# Tracing a nanobody interface on a Microviridae nonstructural protein

The target was a nonstructural protein from unclassified Microviridae.

Target sequence: MKFLYSVKDSKAGCFVSFVVGDSDSVIQRGFISSMLGDSDLSNFPQDFDLYCLGSVNPITGFLEPLITPRLICSGFDAKSLALNLVSSAAASGLHQAGGVSSTPEEGV

Starting nanobody, numbered sequentially along its chain: QVQLQESGGGLVQPGGSLRLSCAASGDVFSILMMGWYRQSPGKQRELVATIWSGGLTNHVYSVKGRFTISRENAKNAWYLQMNSLKPEDTGVYYCHALLQSGRESWGQGTQVTVSS

Co-folded model of the target and the binder:
Amino acid sequence: MKFLYSVKDSKAGCFVSFVVGDSDSVIQRGFISSMLGDSDLSNFPQDFDLYCLGSVNPITGFLEPLITPRLICSGFDAKSLALNLVSSAAASGLHQAGGVSSTPEEGV
Amino acid sequence: QVQLQESGGGLVQPGGSLRLSCAASGDVFSILMMGWYRQSPGKQRELVATIWSGGLTNHVYSVKGRFTISRENAKNAWYLQMNSLKPEDTGVYYCHALLQSGRESWGQGTQVTVSS
Repeated sequence: MKFLYSVKDSKAGCFVSFVVGDSDSVIQRGFISSMLGDSDLSNFPQDFDLYCLGSVNPITGFLEPLITPRLICSGFDAKSLALNLVSSAAASGLHQAGGVSSTPEEGV
Repeated sequence: QVQLQESGGGLVQPGGSLRLSCAASGDVFSILMMGWYRQSPGKQRELVATIWSGGLTNHVYSVKGRFTISRENAKNAWYLQMNSLKPEDTGVYYCHALLQSGRESWGQGTQVTVSS
């Protein structure tokens, strides 16, 4: 079973990107990753929300719309999750700053 | 499995333009999102722009208005048009894909040098 996902732009009043995917979690990770930079998306997260619109049967081709689009992740929550990833990476991203290679050299 | 190959890097004067290309091969229909990242010497790789398979684009403020990410579906190719280049844009530019499986694919990188 495939699912139809989209981002709603509340300023434009419409859904602006349509993607078929297998997994809410993977599509959400992509949405969160889009918030990692300093951009309009990451600075106005309240304007963008990620939804599931329905399912697509890959055998029959039937579309099964949801009665109401299901919110996967608000832009605000995606921004918060992205900031948590940066903070966690920064805390662990100091990476035991010993500077030693952890893999053997592939010298001759 | 998706393989990515960048091209179009080079040396350019400040104020100049370059167009980077990313050609994708393999299971290209599994691509959910493409991105361009860059890495300056001694710094971490940073996001520059993203484009969803559905067409939604996002650009970081440091490049907004100067760089444009785009897609050519017929060629399975993605582009980064870079205008009004500055010395601070110097770095290695990487094409990135997020696949429906949750796997990520990276290109090998292309050098962009902005210098008088």

All structures and binding outcomes described here were computed, and none was measured.

## CDR1 and the neighbouring loops

Trial 1 changed the binder's Leu32 to Gln in CDR1, where the leucine rested against target Ile27. The variant was expected to be a far weaker binder than the starting design, which remained the incumbent, or best design so far. No reliable pose emerged, but a polar amide may have been a poor partner for that hydrophobic side chain.

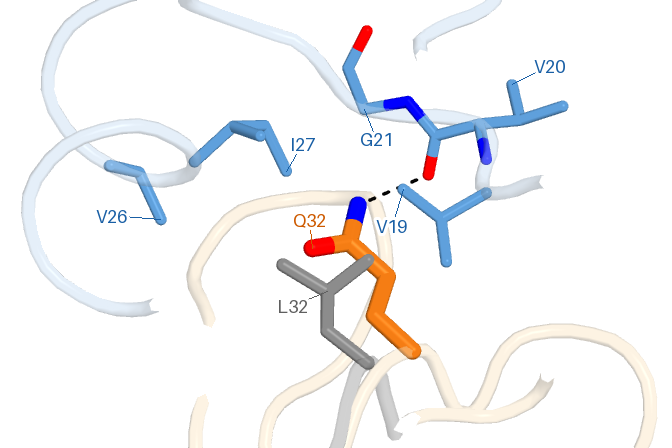
Leu32 to Gln near target Val19, Val20, Val26 and Ile27, with the old side chain gray, the new one orange and the target's residues blue. In every panel, a dashed line is a polar contact in that particular model; the description keeps to bonds found in a majority of the models.

Trial 2 combined Gly54 to Tyr in CDR2 with Gly102 to Met in CDR3. Gly54 grazed target Ser17, Phe18 and Val19, while the Gly102 backbone hydrogen-bonded to target Arg29. The pair greatly underperformed in silico and could not be placed with confidence. Either site might have lacked room for a large side chain.

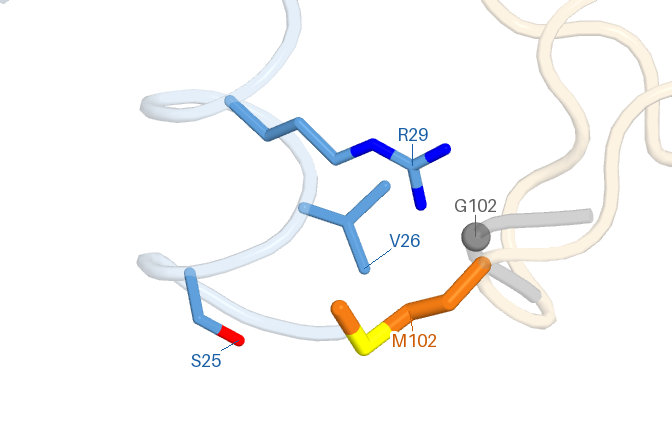
Gly102 to Met beside target Ser25, Val26 and Arg29.

## The target helix and its flanking residues

Trial 3 changed Asn58 to Met in CDR2 and Leu98 to Tyr in CDR3. Asn58 touched target Leu41 and hydrogen-bonded to target Ser39 and the Ser34 backbone. Leu98 only brushed Val26, Arg29 and Gly30 on the target helix. The replacements were predicted to stabilize the complex, and both entered the incumbent.

Met58 lay against target Ser39 and Leu41 without the old hydrogen bonds. Tyr98 settled onto target Val26, Arg29 and Gly30 and hydrogen-bonded to the Val26 backbone. Glycine leaves a helix surface exposed, which plausibly suited a flat ring, although this trial could not divide the credit.

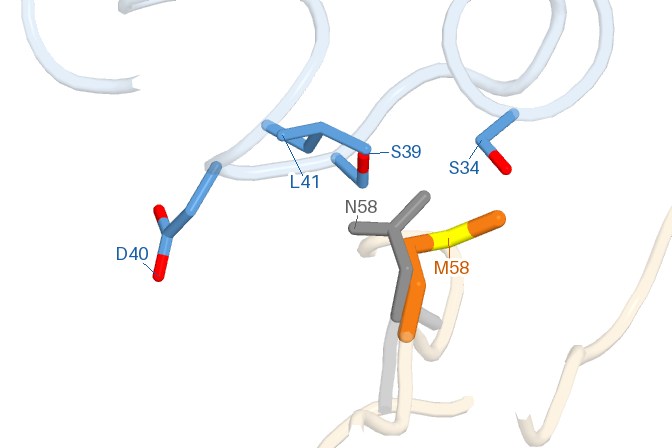
Asn58 to Met among target Ser34, Ser39, Asp40 and Leu41.

Trial 4 paired Leu32 to Ile with Gln100 to Leu. Leu32 contacted target Ile27, and Gln100, in CDR3, hydrogen-bonded to the backbone of target Val20. This variant was expected to be a much weaker binder than the incumbent. It gave no dependable pose. Leucine's side chain cannot hydrogen-bond, but the altered branching at position 32 could also have mattered.

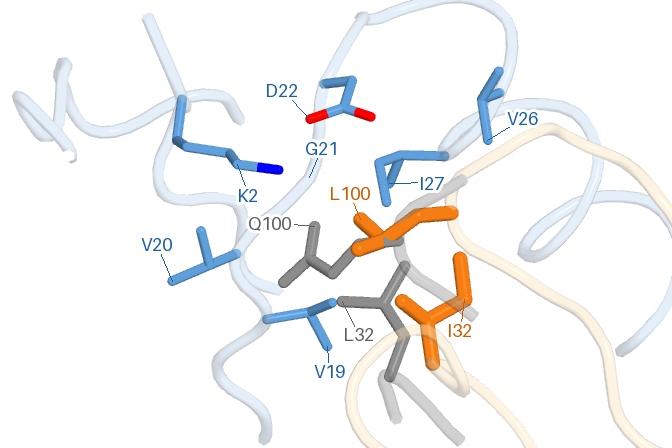
Gln100 to Leu and Leu32 to Ile near target Val20, Asp22, Val26 and Ile27.

Trial 5 changed Met58 to Ile, where methionine had leaned on target Ser39 and Leu41. The variant outperformed the incumbent in silico by a wide margin and took its place, carrying Ile58 and Tyr98 forward.

Ile58 kept only the Leu41 contact. Elsewhere, binder Trp52 gained packing against target Val7, Ile27 and Leu50 while leaving Gly30, and binder Leu32 lost its packing against target Ile27. The compact, branched isoleucine may have let the tryptophan seat more fully on a hydrophobic patch, so part of its effect could have been indirect.

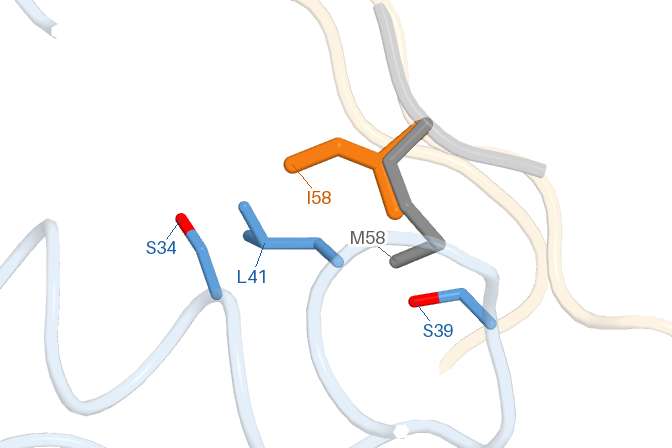
Met58 to Ile beside target Ser34, Ser39 and Leu41.

Trial 6 tested Leu32 to Ile alone. By then the leucine only skimmed target Val19, Val20 and Val26. The replacement was predicted to destabilize the complex and was dropped. Ile32 lightly touched target Val19, Val20 and Ile27, while binder Gln100 traded its hydrogen bond to the target Asp22 backbone for one to target Lys2. Branching closer to the backbone may have nudged CDR3.

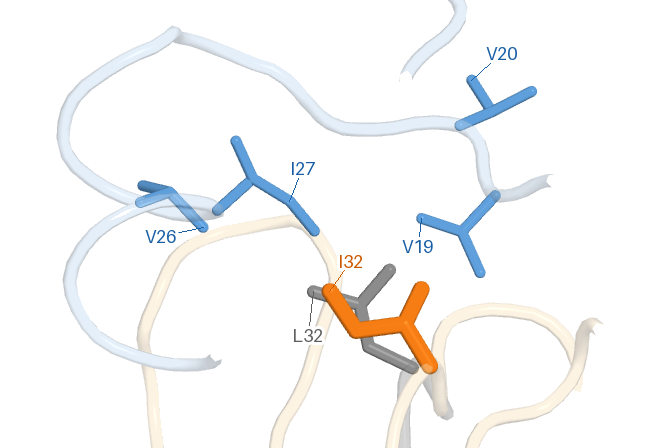
Leu32 to Ile near target Val19, Val20, Val26 and Ile27.

## CDR2 and CDR3 along the target strand and helix

Trial 7 changed Gly54 to Pro and Gly102 to Ala. The first glycine bordered the target strand from Ser17 to Val19, and the second made a backbone hydrogen bond to target Arg29. The variant underperformed severely in silico, with no trustworthy pose. Either loop may have needed a backbone shape that glycine adopts more easily.

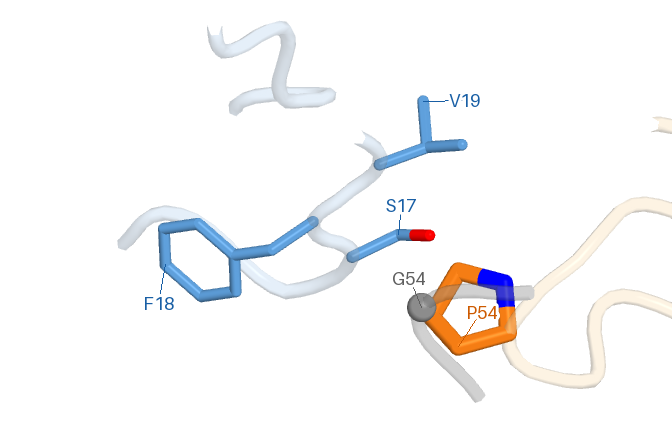
Gly54 to Pro beside target Ser17, Phe18 and Val19.

Trial 8 brought together Ile58 to Glu and, in CDR3, Leu99 to Val. Ile58 sat against target Leu41, whereas Leu99 scarcely reached target Val26. The pair was predicted to destabilize the complex greatly, and its placement was uncertain. A charge beside Leu41 was a plausible cost, though the valine's share was unknown.

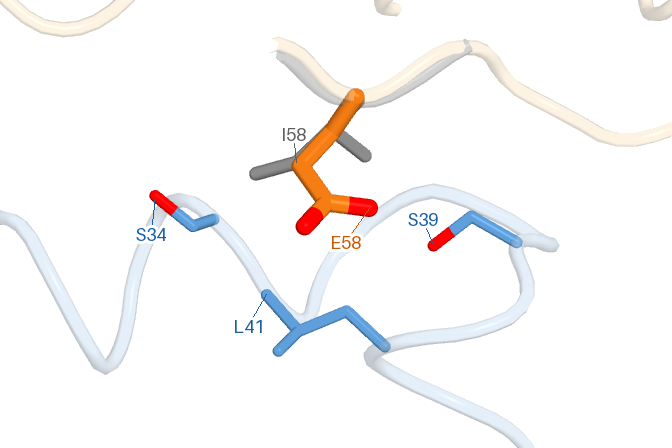
Ile58 to Glu, laid onto the earlier design's pose, near target Ser34, Ser39 and Leu41.

Trial 9 changed only Gly54 to Gln, at the glancing contact with target Ser17, Phe18 and Val19. The result was expected to be a far weaker binder. Gln54 packed against target Phe18, and its backbone hydrogen-bonded to Ser17 and the Phe18 backbone. However, binder Trp52 lost target Ile27, binder Gln100 lost its bond to target Asp22, and framework Trp106 lost target Pro104. Making room for the side chain probably shifted the binder, costing more than the local contacts returned.

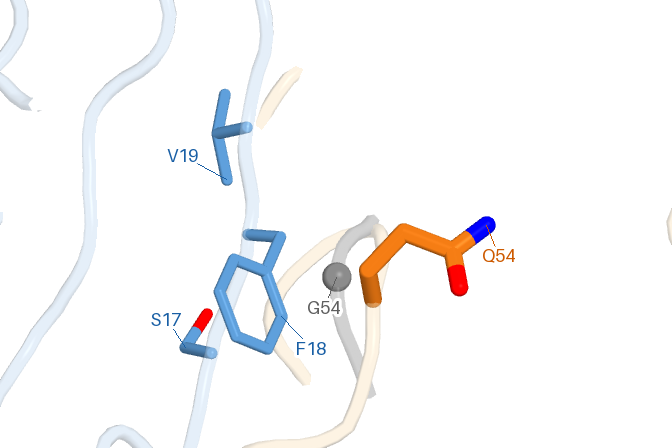
Gly54 to Gln alongside target Ser17, Phe18 and Val19.

Trial 10 combined Gly54 to Glu, beside the same strand, with Tyr98 to Leu. In the incumbent, Tyr98 covered target Val26, Arg29 and Gly30 and hydrogen-bonded to both Arg29 and the Val26 backbone. The variant markedly underperformed in silico. Glu54 met target Phe18, but Leu98 retained only packing against Val26, and binder Gln100 again lost target Asp22. Contacts gained by binder Leu56 and Tyr61 apparently did not compensate, and either replacement could have been responsible.

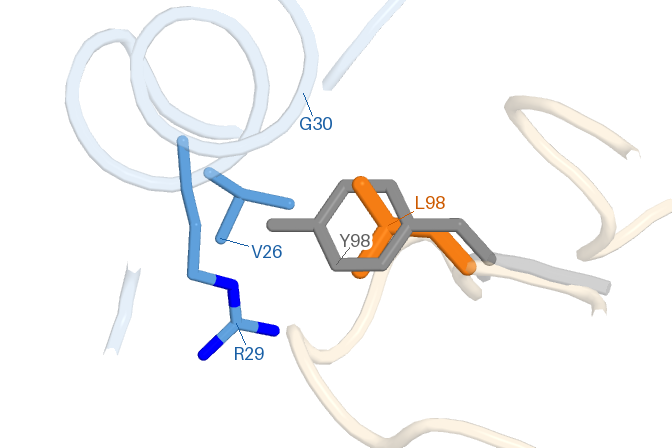
Tyr98 to Leu facing target Val26, Arg29 and Gly30.

Trial 11 changed Tyr98 to Ser alone, removing the ring that lay along the target helix. This was predicted to destabilize the complex sharply. Ser98 made no lasting contact, and binder Trp52 and Trp106 lost target Leu50 and Pro104, respectively. A hydroxyl seemed of little use without the ring's reach and surface.

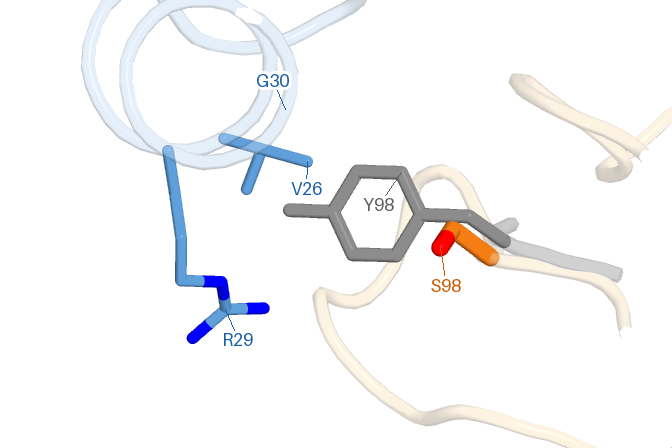
Tyr98 to Ser opposite target Val26, Arg29 and Gly30.

Trial 12 changed Ile58 to Asn and Gln100 to Met. Ile58 touched target Leu41, and Gln100 hydrogen-bonded to the backbones of target Val20 and Asp22. A much weaker binder was expected. Asn58 kept Leu41 and regained its bond to target Ser39, but Met100 made only faint contacts. Binder Trp52 left target Val7 and Leu50 for Gly30, among other shifts toward the starting arrangement. Both that movement and the missing Gln100 amide may have contributed.

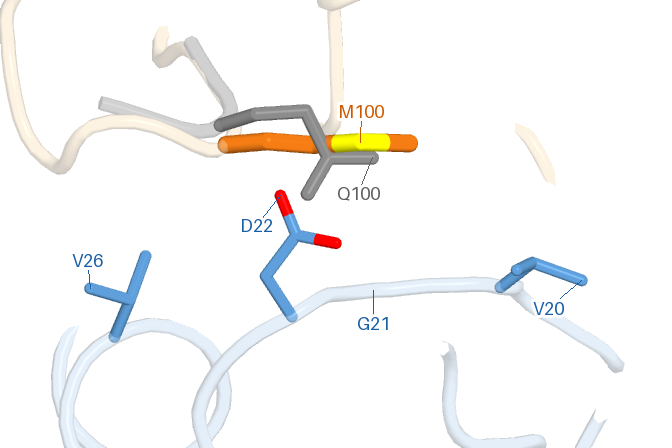
Gln100 to Met near target Val20, Gly21, Asp22 and Val26.

## The hydrophobic patch and the helix face

Trial 13 paired Leu56 to Phe in CDR2 with Tyr98 to Trp. Leu56 lightly met target Val7, Val16 and Ser17, while Tyr98 held target Val26, Arg29 and Gly30. The pair underperformed heavily in silico. Phe56 packed against target Val16, Ser17, Leu41 and Phe48, but Trp98 kept only packing against Arg29. Binder Gly102 lost its bond to Arg29, and binder Trp106 lost target Pro104. The larger rings may have disturbed the fit along the helix.

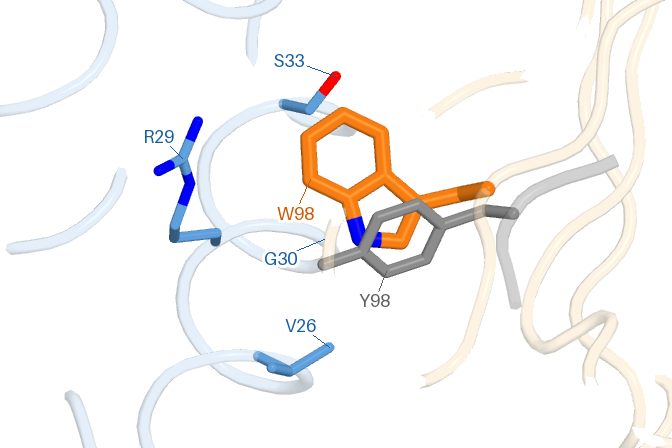
Tyr98 to Trp beside target Val26, Arg29, Gly30 and Ser33.

Trial 14 changed Trp52 to Met in CDR2. The tryptophan nestled among target Val7, Ile27, Phe31 and Leu50 and hydrogen-bonded to target Ser34. The replacement was predicted to destabilize the complex severely, and no convincing pose was found. Methionine is hydrophobic too, but it probably could not stand in for the broad indole ring and its hydrogen-bond donor.

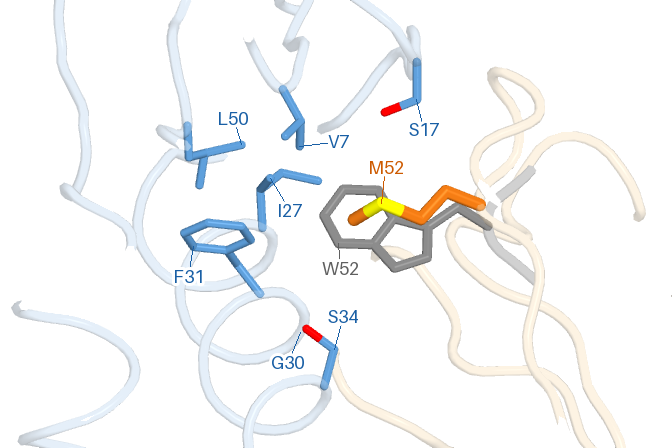
Trp52 to Met among target Val7, Ile27, Phe31, Ser34 and Leu50.

Trial 15 isolated Tyr98 to Trp, replacing the residue that hydrogen-bonded to target Val26 and Arg29. The variant was expected to be a far weaker binder. Trp98 lay against target Arg29 and Gly30 but made neither bond, and binder Trp106 lost target Pro104. Aromatic bulk therefore appeared insufficient without tyrosine's shape and hydroxyl.

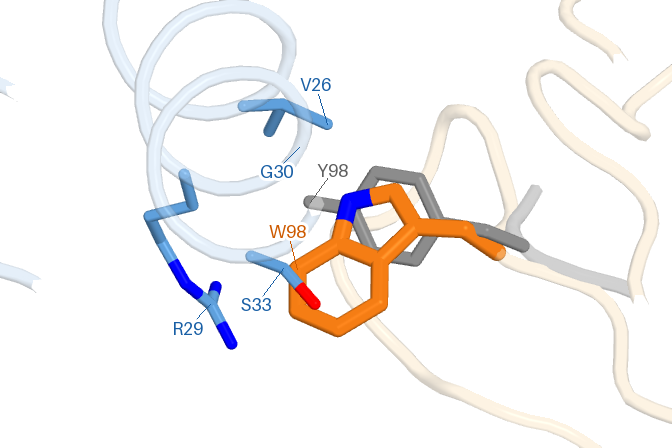
Tyr98 to Trp with target Val26, Arg29, Gly30 and Ser33.

Trial 16 changed Gly54 to Val, at the light contact with the target strand around Phe18, and Tyr98 to Val, on the helix face around target Arg29. The variant greatly underperformed in silico and had no credible pose. Crowding at the strand, lost reach at the helix, or both could have explained it.

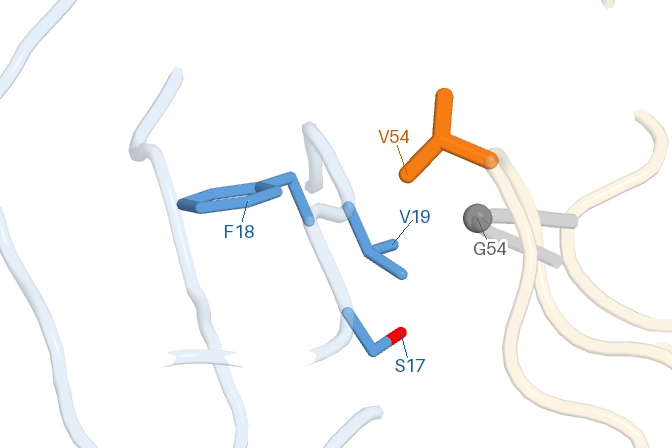
Gly54 to Val next to target Ser17, Phe18 and Val19.

Trial 17 combined Met33 to Ile in CDR1 with Ile58 to Asn. The old residues contacted target Gly30 and Leu41, respectively. The pair was predicted to destabilize the complex greatly. Both contacts survived, Asn58 bonded to target Ser39, and binder Leu32 and Leu56 gained packing, but framework Val60 and Trp106 lost target Gly37 and Pro104. These mixed changes did not clearly explain so large a decline.

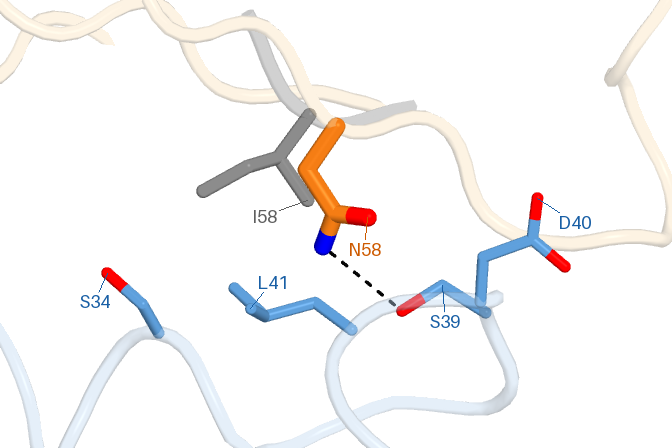
Ile58 to Asn among target Ser34, Ser39, Asp40 and Leu41.

## The whole interface

The best design came from trial 5 and differed from the start by Asn58 to Ile and Leu98 to Tyr. It was expected to be a far stronger binder than the starting nanobody, although its interface was predicted with only moderate confidence.

Final sequence: QVQLQESGGGLVQPGGSLRLSCAASGDVFSILMMGWYRQSPGKQRELVATIWSGGLTIHVYSVKGRFTISRENAKNAWYLQMNSLKPEDTGVYYCHAYLQSGRESWGQGTQVTVSS

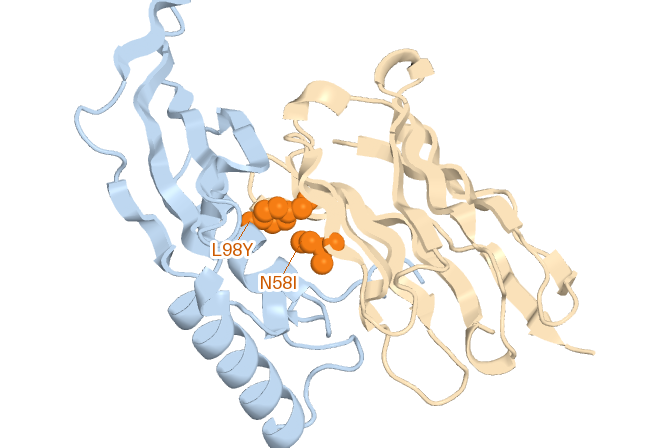
The final complex, with the target pale blue, the binder pale orange and the changed side chains, Ile58 and Tyr98, as orange spheres.

The predictions favored a binder anchored by Trp52 on the target's hydrophobic patch, a compact nonpolar Ile58 against target Leu41, and Tyr98 offering both a ring and a hydroxyl to the helix. They also favored keeping Leu32 and Gly54, despite their slight contacts. Binder Gln100 and Gly102 supplied hydrogen bonds, though neither was tested alone. Framework Tyr61 lay along the target around Asp38 to Asp40, and framework Lys64 formed a salt bridge with target Asp40, but neither was varied.

The predictions argued against adding a side chain at binder position 54, placing a polar residue at 32 or, less conclusively, at 58, and replacing Trp52 or Tyr98 with a residue that preserved only part of its chemistry.